# Mutating a minibinder against a Eubacteriales head-tail adaptor protein

The target is a head-tail adaptor protein from Eubacteriales.

Target sequence: MWDEQIELIKTNQEGDDAGDCIQTEGQSRKVFIIKKEISQNEFYKAHSEGFKIALKFEMNAFEYENEMKVKYEGITYNVIRTFKNNELIEITVGSETHGTT

Starting binder: SLSEREIAKLSPVKRRFLRIILNFIRRNARRGDIANLEFALAFLRSLRREYRHEPDAVRAVDALIREAERILRRLRQ

Backbone model:
Amino acid sequence: MWDEQIELIKTNQEGDDAGDCIQTEGQSRKVFIIKKEISQNEFYKAHSEGFKIALKFEMNAFEYENEMKVKYEGITYNVIRTFKNNELIEITVGSETHGTT
Amino acid sequence: SLSEREIAKLSPVKRRFLRIILNFIRRNARRGDIANLEFALAFLRSLRREYRHEPDAVRAVDALIREAERILRRLRQ
């Protein structure tokens, strides 16, 4: 039942046409996760921060390399918060719109 | 099975993850999905390196590796 995966997406620093540094999507890789229920307080906090959708995943901490973006069920989310708990890391992710990258 | 017995010896955290991986292996064995089984095997080898200092964890990971390898041998025949 809990054979869920997400894609951790690395971001790269690149120059734009104006010479500024911007982040672009780099390589992605799949990792095994446990999707966790988000509490009412966590939902409310994410919404107050401008996110319409928030999800929480738990994975092995050694798999997380500080990626800033996560893809799950075709939707790309931003990493809002991480919390390491022993061997696991909880990653709270959010999207400012439903179903958008 | 040996995989289930070795998983049962682990801390609650490791039990949860190894059970998820075991279920993934067995589901993909039934599907005949070689690519996903190869992915699981590669992940388990990485996990074995991470757990290398915990004998019970290494034994559990090794049990899963052997199960995945047996399945792959059967599917590749």
């Amino acid at each position: 039942m809990w054979d869920e995966q997400i894609e951790l997406i690395k971001t790269n620093q690149e120059g734009d046409d104006a010479g500024d540094c911007i982040q672009t999507e780099g390589q992605s890789r799949k990792v095994f996760i446990i999707k966790k229920e988000i509490s009412q307080n966590e939902f409310y906090k994410a919404h107050s921060e401008g996110f319409k959708i928030a999800l929480k995943f738990e994975m092995n901490a050694f798999e997380y390399e500080n990626e800033m973006k996560v893809k799950y069920e075709g939707i790309t989310y931003n990493v809002i918060r991480t919390f390491k708990n022993n061997e696991l890391i909880e990653i709270t992710v959010g999207s400012e719109t439903h179903g958008t990258t | 099975s040996l995989s289930e017995r070795e998983i049962a010896k682990l801390s609650p955290v490791k039990r949860r993850f190894l059970r998820i991986i075991l279920n993934f292996i067995r589901r993909n064995a039934r599907r005949g999905d070689i690519a996903n089984l190869e992915f699981a095997l590669a992940f388990l080898r990485s996990l074995r390196r991470e757990y290398r200092h915990e004998p019970d964890a290494v034994r559990a990971v090794d049990a899963l590796i052997r199960e995945a390898e047996r399945i792959l041998r059967r599917l590749r025949q």

All structures and binding effects here are computed, not measured.

## The binder's second and third helices

The first mutant has valine in place of Arg16 and asparagine in place of Ile20, which both touch target Ile34, plus glutamate in place of Ile21, which touches target Phe32. Its predicted binding is worse than that of the reference, the best design so far. It has no reliable pose, perhaps because polar groups now face greasy ones.

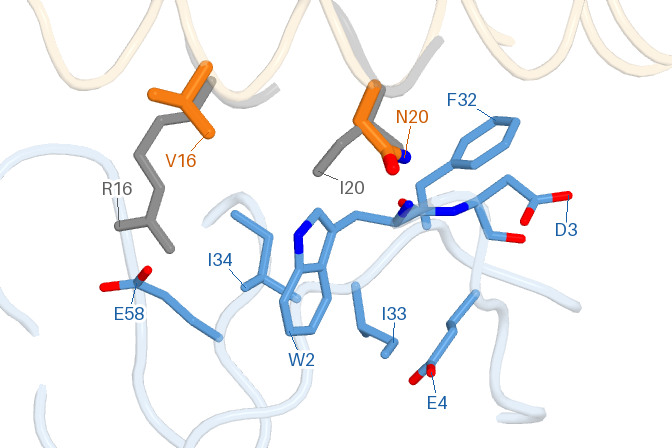
Asn20 and Val16 overlaid on the reference pose near target Phe32 and Ile34, with old side chains gray, new ones orange and target residues blue. In every panel, a dashed line is a polar contact in that particular model; the text goes by what most predictions agree on, which may be fewer bonds.

Next come proline in place of Ile20, isoleucine in place of Arg27 (grazing target Met1) and methionine in place of Leu47 (against target Phe62). Predicted affinity is neither gained nor lost. Pro20 meets target Trp2, Met47 keeps its partner and Ile27 has none. Contacts gained and lost elsewhere may cancel.

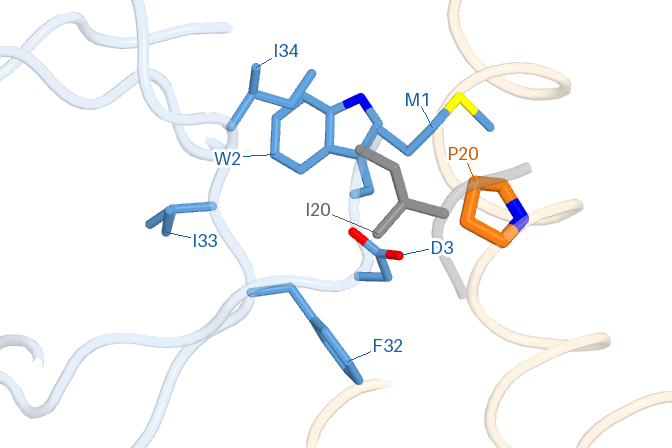
Proline at 20, with target Trp2, Phe32 and Ile34.

Now try aspartate in place of Ile21, methionine in place of Phe24 (on target Gln5 and Phe32) and valine in place of Leu47. This impairs modelled binding and leaves the pose uncertain. Acid at 21 is again a suspect, though never tested alone.

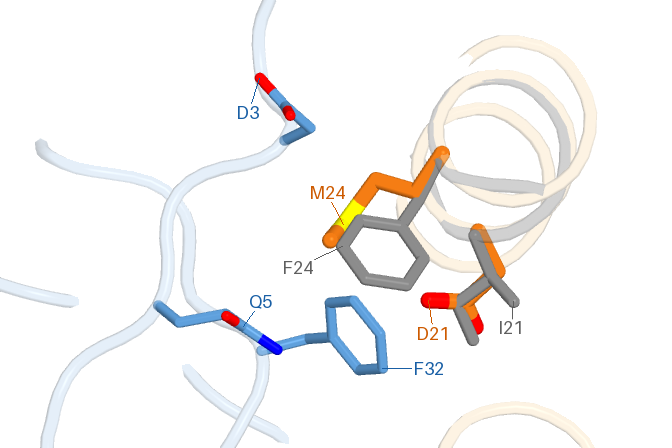
Met24 and Asp21 overlaid on the reference pose near target Gln5 and Phe32.

Another mutant carries valine in place of Ile20, tyrosine in place of Phe24 and tyrosine in place of Phe43, which lies on target Phe32 and Glu63. It likely wins on binding by a wide margin, and becomes the reference. Val20 touches target Glu4. Both rings keep their packing, while Tyr24 hydrogen-bonds to target Gln5 and Tyr43 to target Glu63. Hydroxyls plausibly suit these polar neighbours of a hydrophobic patch, but the three mutations share the credit.

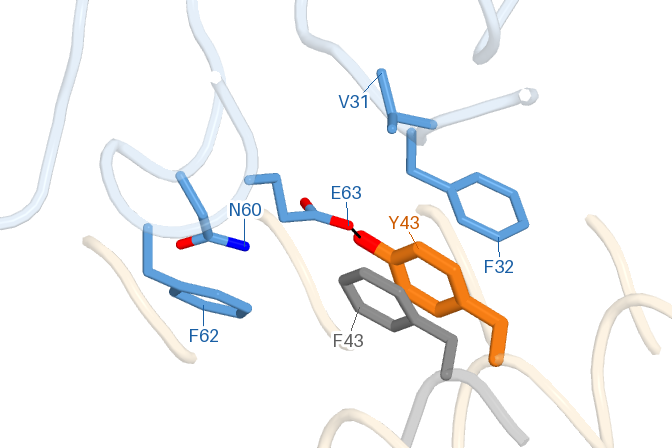
Tyrosine at 43, with target Phe32 and Glu63.

## Around target Phe32 and Ile34

Take methionine in place of Arg16, tryptophan in place of the new Tyr43, and serine in place of Tyr51, which brushes target Asn60. We'd expect much weaker binding. No dependable pose emerges; tryptophan may be too bulky to reproduce the tyrosine's hydrogen bond.

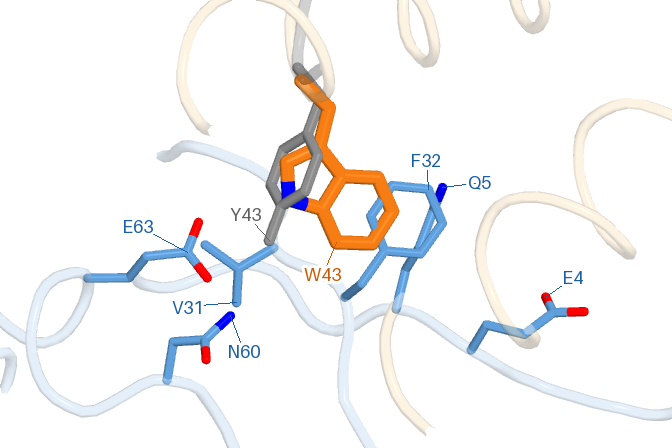
Trp43 overlaid on the reference pose near target Phe32 and Glu63.

In the reference, Phe17 contacts target Ile33, Ile34, Met59 and Leu88; Arg27 touches target Trp2 and pairs with target Glu4; and Phe39 covers target Lys30 and Phe32. With valine in place of Phe17, histidine in place of Arg27 and glutamate in place of Phe39, predicted affinity drops sharply. The pose is unresolved, possibly from losing two rings and a salt bridge together.

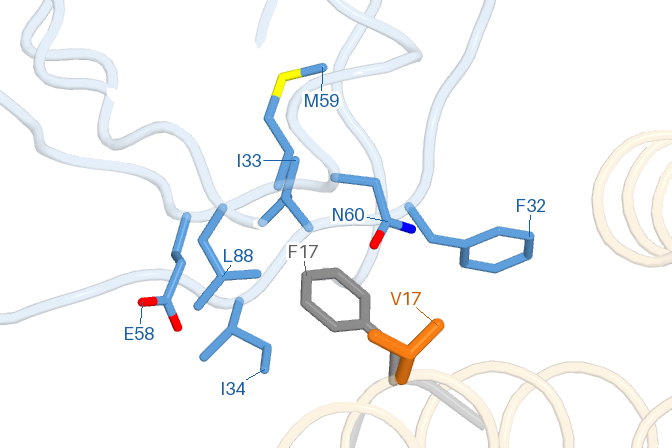
Val17 overlaid on the reference pose near target Ile34, Met59 and Leu88.

Consider leucine in place of Arg16, tryptophan in place of Phe39 and aspartate in place of Glu50, which rests on target Phe62. The predicted interface is far worse. All three keep their partners and Trp39 adds target Gln5, so the contacts don't explain it.

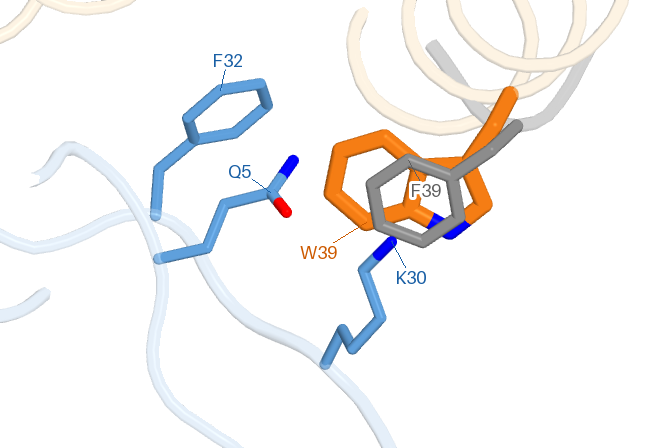
Tryptophan at 39, with target Gln5, Lys30 and Phe32.

With threonine in place of Phe17 and asparagine in place of Tyr43, two rings flanking target Phe32 are replaced. Much predicted affinity is lost, and no clear pose remains. Asparagine is probably too short to both pack and hydrogen-bond as the tyrosine does.

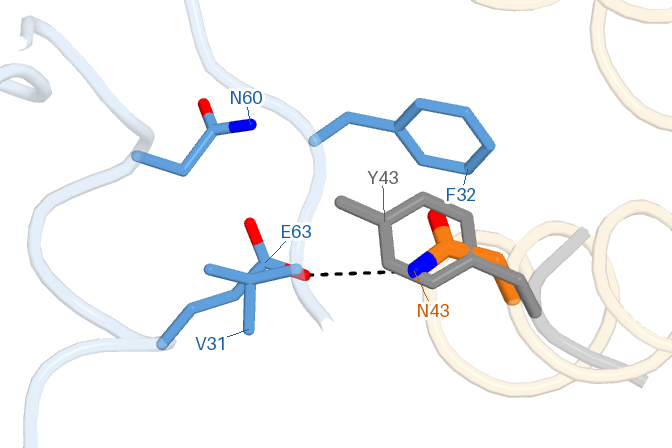
Asn43 overlaid on the reference pose near target Phe32 and Glu63.

The next pair is tyrosine in place of Phe17 and methionine in place of Tyr24, the partner of target Gln5. This badly impairs computed binding, with no trustworthy pose. A hydroxyl may fit poorly in the greasy pocket at 17, and 24 loses its ring.

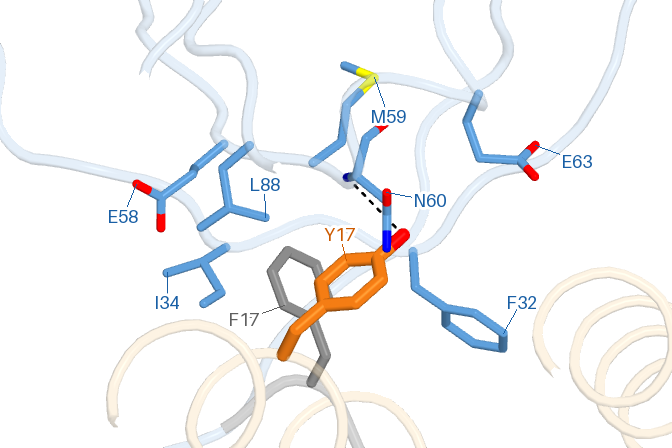
Tyr17 overlaid on the reference pose near target Ile34, Met59 and Leu88.

At the same two sites, try alanine in place of Phe17 and tryptophan in place of Tyr24, adding asparagine in place of Leu47 beside target Phe62. This likely ties on binding, and the reference stays. Ala17 only grazes target Asn60, and Trp24 packs without a hydrogen bond. However, Asn47 bonds to target Glu63, Tyr43 bonds to the backbone of target Phe32, and Val20 gains target Phe32 and Ile34. These may compensate, so Phe17 is evidently not indispensable.

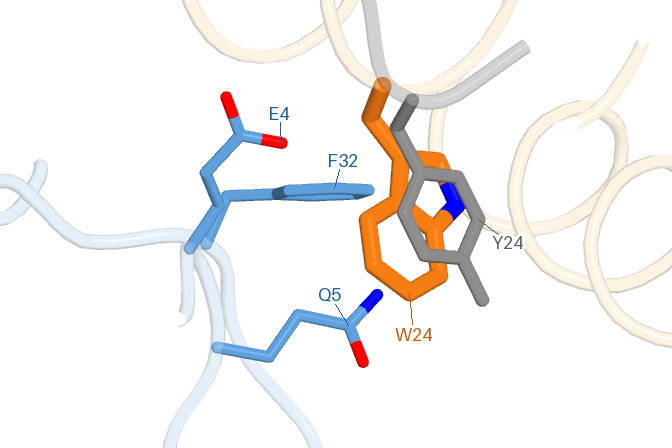
Tryptophan at 24, with target Gln5 and Phe32.

For proline in place of Tyr24, tyrosine in place of Arg27 (target Glu4's partner) and phenylalanine in place of Leu47, we'd expect far weaker binding. The mutant cannot be placed with confidence. Proline removes the ring and may distort the helix, and the salt bridge is gone too.

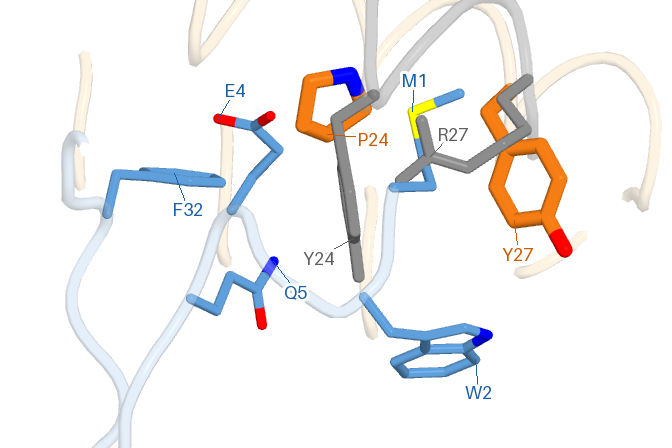
Pro24 and Tyr27 overlaid on the reference pose near target Glu4, Gln5 and Phe32.

Asparagine in place of Arg27 and phenylalanine in place of Tyr43 alter the partners of target Glu4 and Glu63. Predicted affinity falls steeply, with no settled pose. Since the starting binder docks with Phe43, the missing hydroxyl is unlikely to be the whole story; losing both polar links may be what hurts.

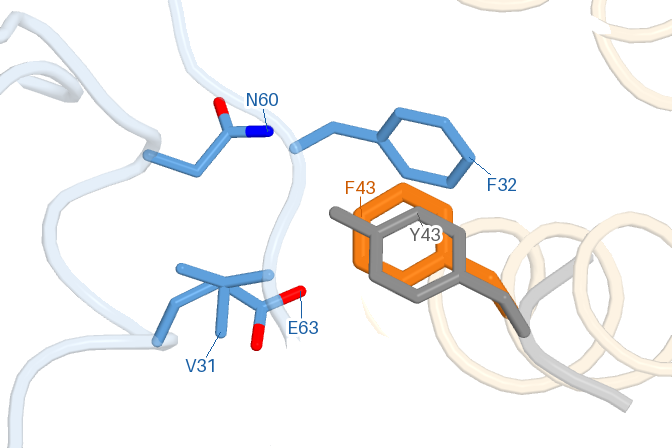
Phe43 overlaid on the reference pose near target Phe32 and Glu63.

## The edge near target Glu87, and the outer helices

Here we have glutamine in place of Val13 (on target Leu88), asparagine in place of Leu47 (on target Phe62) and lysine in place of Ala57 (no steady contact). Predicted binding is better, and all three carry forward. Gln13 keeps its packing and hydrogen-bonds to target Glu58, Asn47 and Tyr51 bond to target Asn60, and Lys57 forms a salt bridge with target Glu87. Donors and positive charge probably suit this acidic edge.

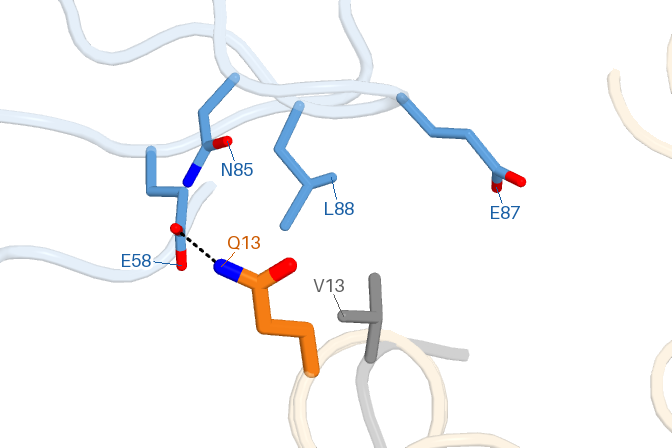
Glutamine at 13, with target Glu58, Glu87 and Leu88.

Next are aspartate in place of the binder's Glu4 and threonine in place of Val61, neither in steady contact with the target. Predicted affinity is gained, making this the reference. The new residues make no lasting contact either. Phe17 packs more widely, but the bonds from Gln13 to target Glu58 and Asn47 to target Asn60 disappear, as does Lys14's salt bridge to target Glu87. Any benefit seems indirect, and its cause is unclear.

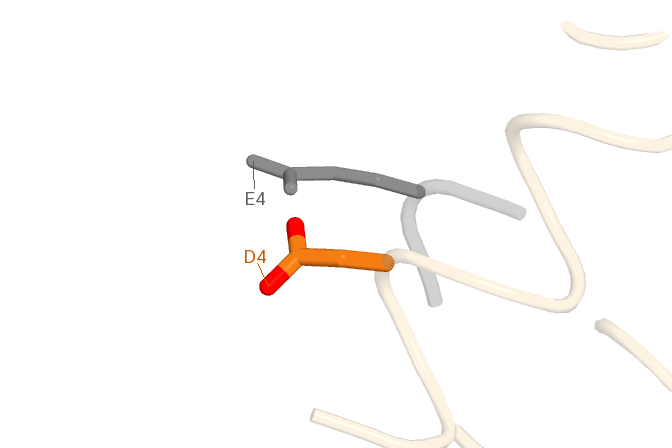
Aspartate at binder position 4, with no target residue close enough to draw.

## Facing target Phe62 and Glu63

Tyr43 and Asn47 now both hydrogen-bond to target Glu63, while Asn47 and Glu50 touch target Phe62. Glutamate in place of Tyr43, lysine in place of Asn47 and phenylalanine in place of Glu50 greatly impair modelled binding. Lys47 makes a salt bridge to target Glu63 and Phe50 keeps the packing, but Glu43 brings a like charge close to that acid, and Tyr51 loses its hydrogen bond. Repulsion and lost bonds probably outweigh the new pairing.

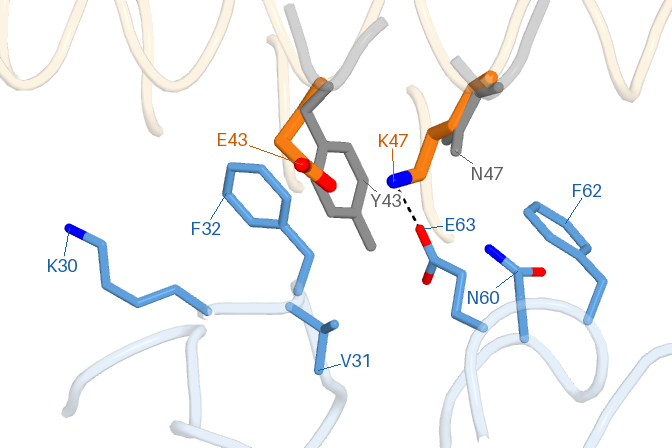
Glu43 and Lys47, with target Phe32, Phe62 and Glu63.

Then come proline in place of Leu2 (no steady contact), aspartate in place of Asn36 (grazing target Lys30) and isoleucine in place of Asn47. This likely loses on binding. Pro2 and Asp36 hold no contact, and Ile47 packs on target Phe62 but cannot bond to target Glu63. That, with thinner packing by Phe17, may outweigh Lys14's restored salt bridge.

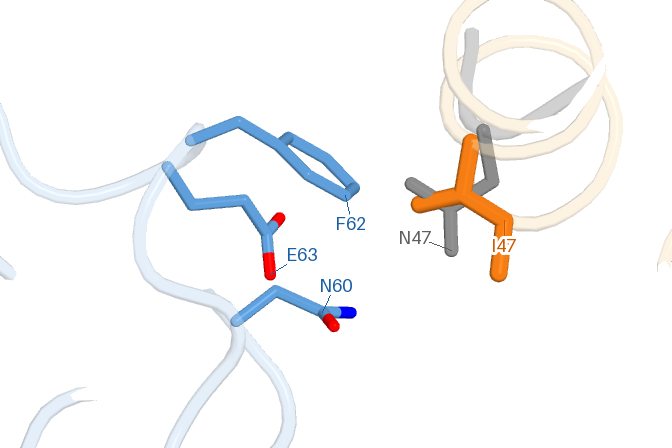
Isoleucine at 47, with target Asn60, Phe62 and Glu63.

Take glutamate in place of Tyr43 again, with aspartate in place of Glu50 and aspartate in place of Glu54, which sits near the like charge of target Glu87. We'd expect weaker binding. Asp54 withdraws from that acid and Asp50 keeps its packing, but Glu43 again crowds target Glu63, and Asn47 loses its hydrogen bond. Both Glu43 mutants point to repulsion as a likely cost.

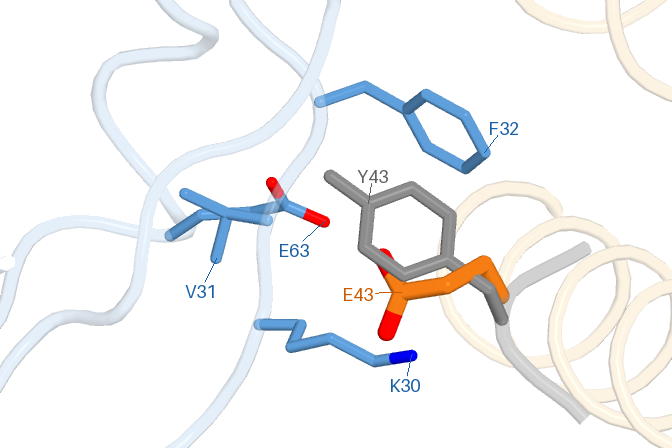
Glutamate at 43, with target Val31, Phe32 and Glu63.

## What this target wants

The best design overall, predicted to bind far better than the start, carries Asp4, Gln13, Val20, Tyr24, Tyr43, Asn47, Lys57 and Thr61.

Final binder: SLSDREIAKLSPQKRRFLRVILNYIRRNARRGDIANLEFALAYLRSNRREYRHEPDKVRATDALIREAERILRRLRQ

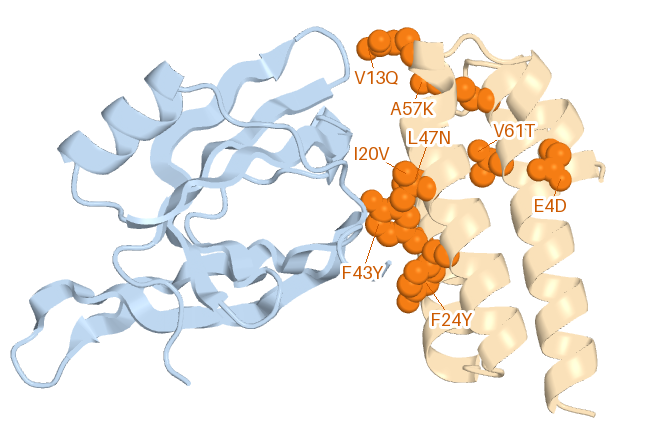
The final complex, with the target pale blue, the binder pale orange and changed side chains as orange spheres.

The predictions favor a hydrophobic core: Ile21, Tyr24, Phe39 and Tyr43 around target Phe32, with Phe17 and Val20 against target Ile34. Phe17 spreads widely, though alanine is tolerated there alongside other mutations.

Around that core, they favor side chains that both pack and hydrogen-bond: Tyr24 to target Gln5, Tyr43 and Asn47 to target Glu63, and Tyr51 to target Asn60. Positive charges suit the acidic rim, with Arg16, Arg27 and Lys57 pairing with target Glu58, Glu4 and Glu87, respectively.

They disfavor acids at 21, 39 and especially 43, non-aromatic residues at 24, and replacing Arg16 or, once the tyrosines are present, Arg27. Every mutant combines several mutations, so each single-position preference remains an inference.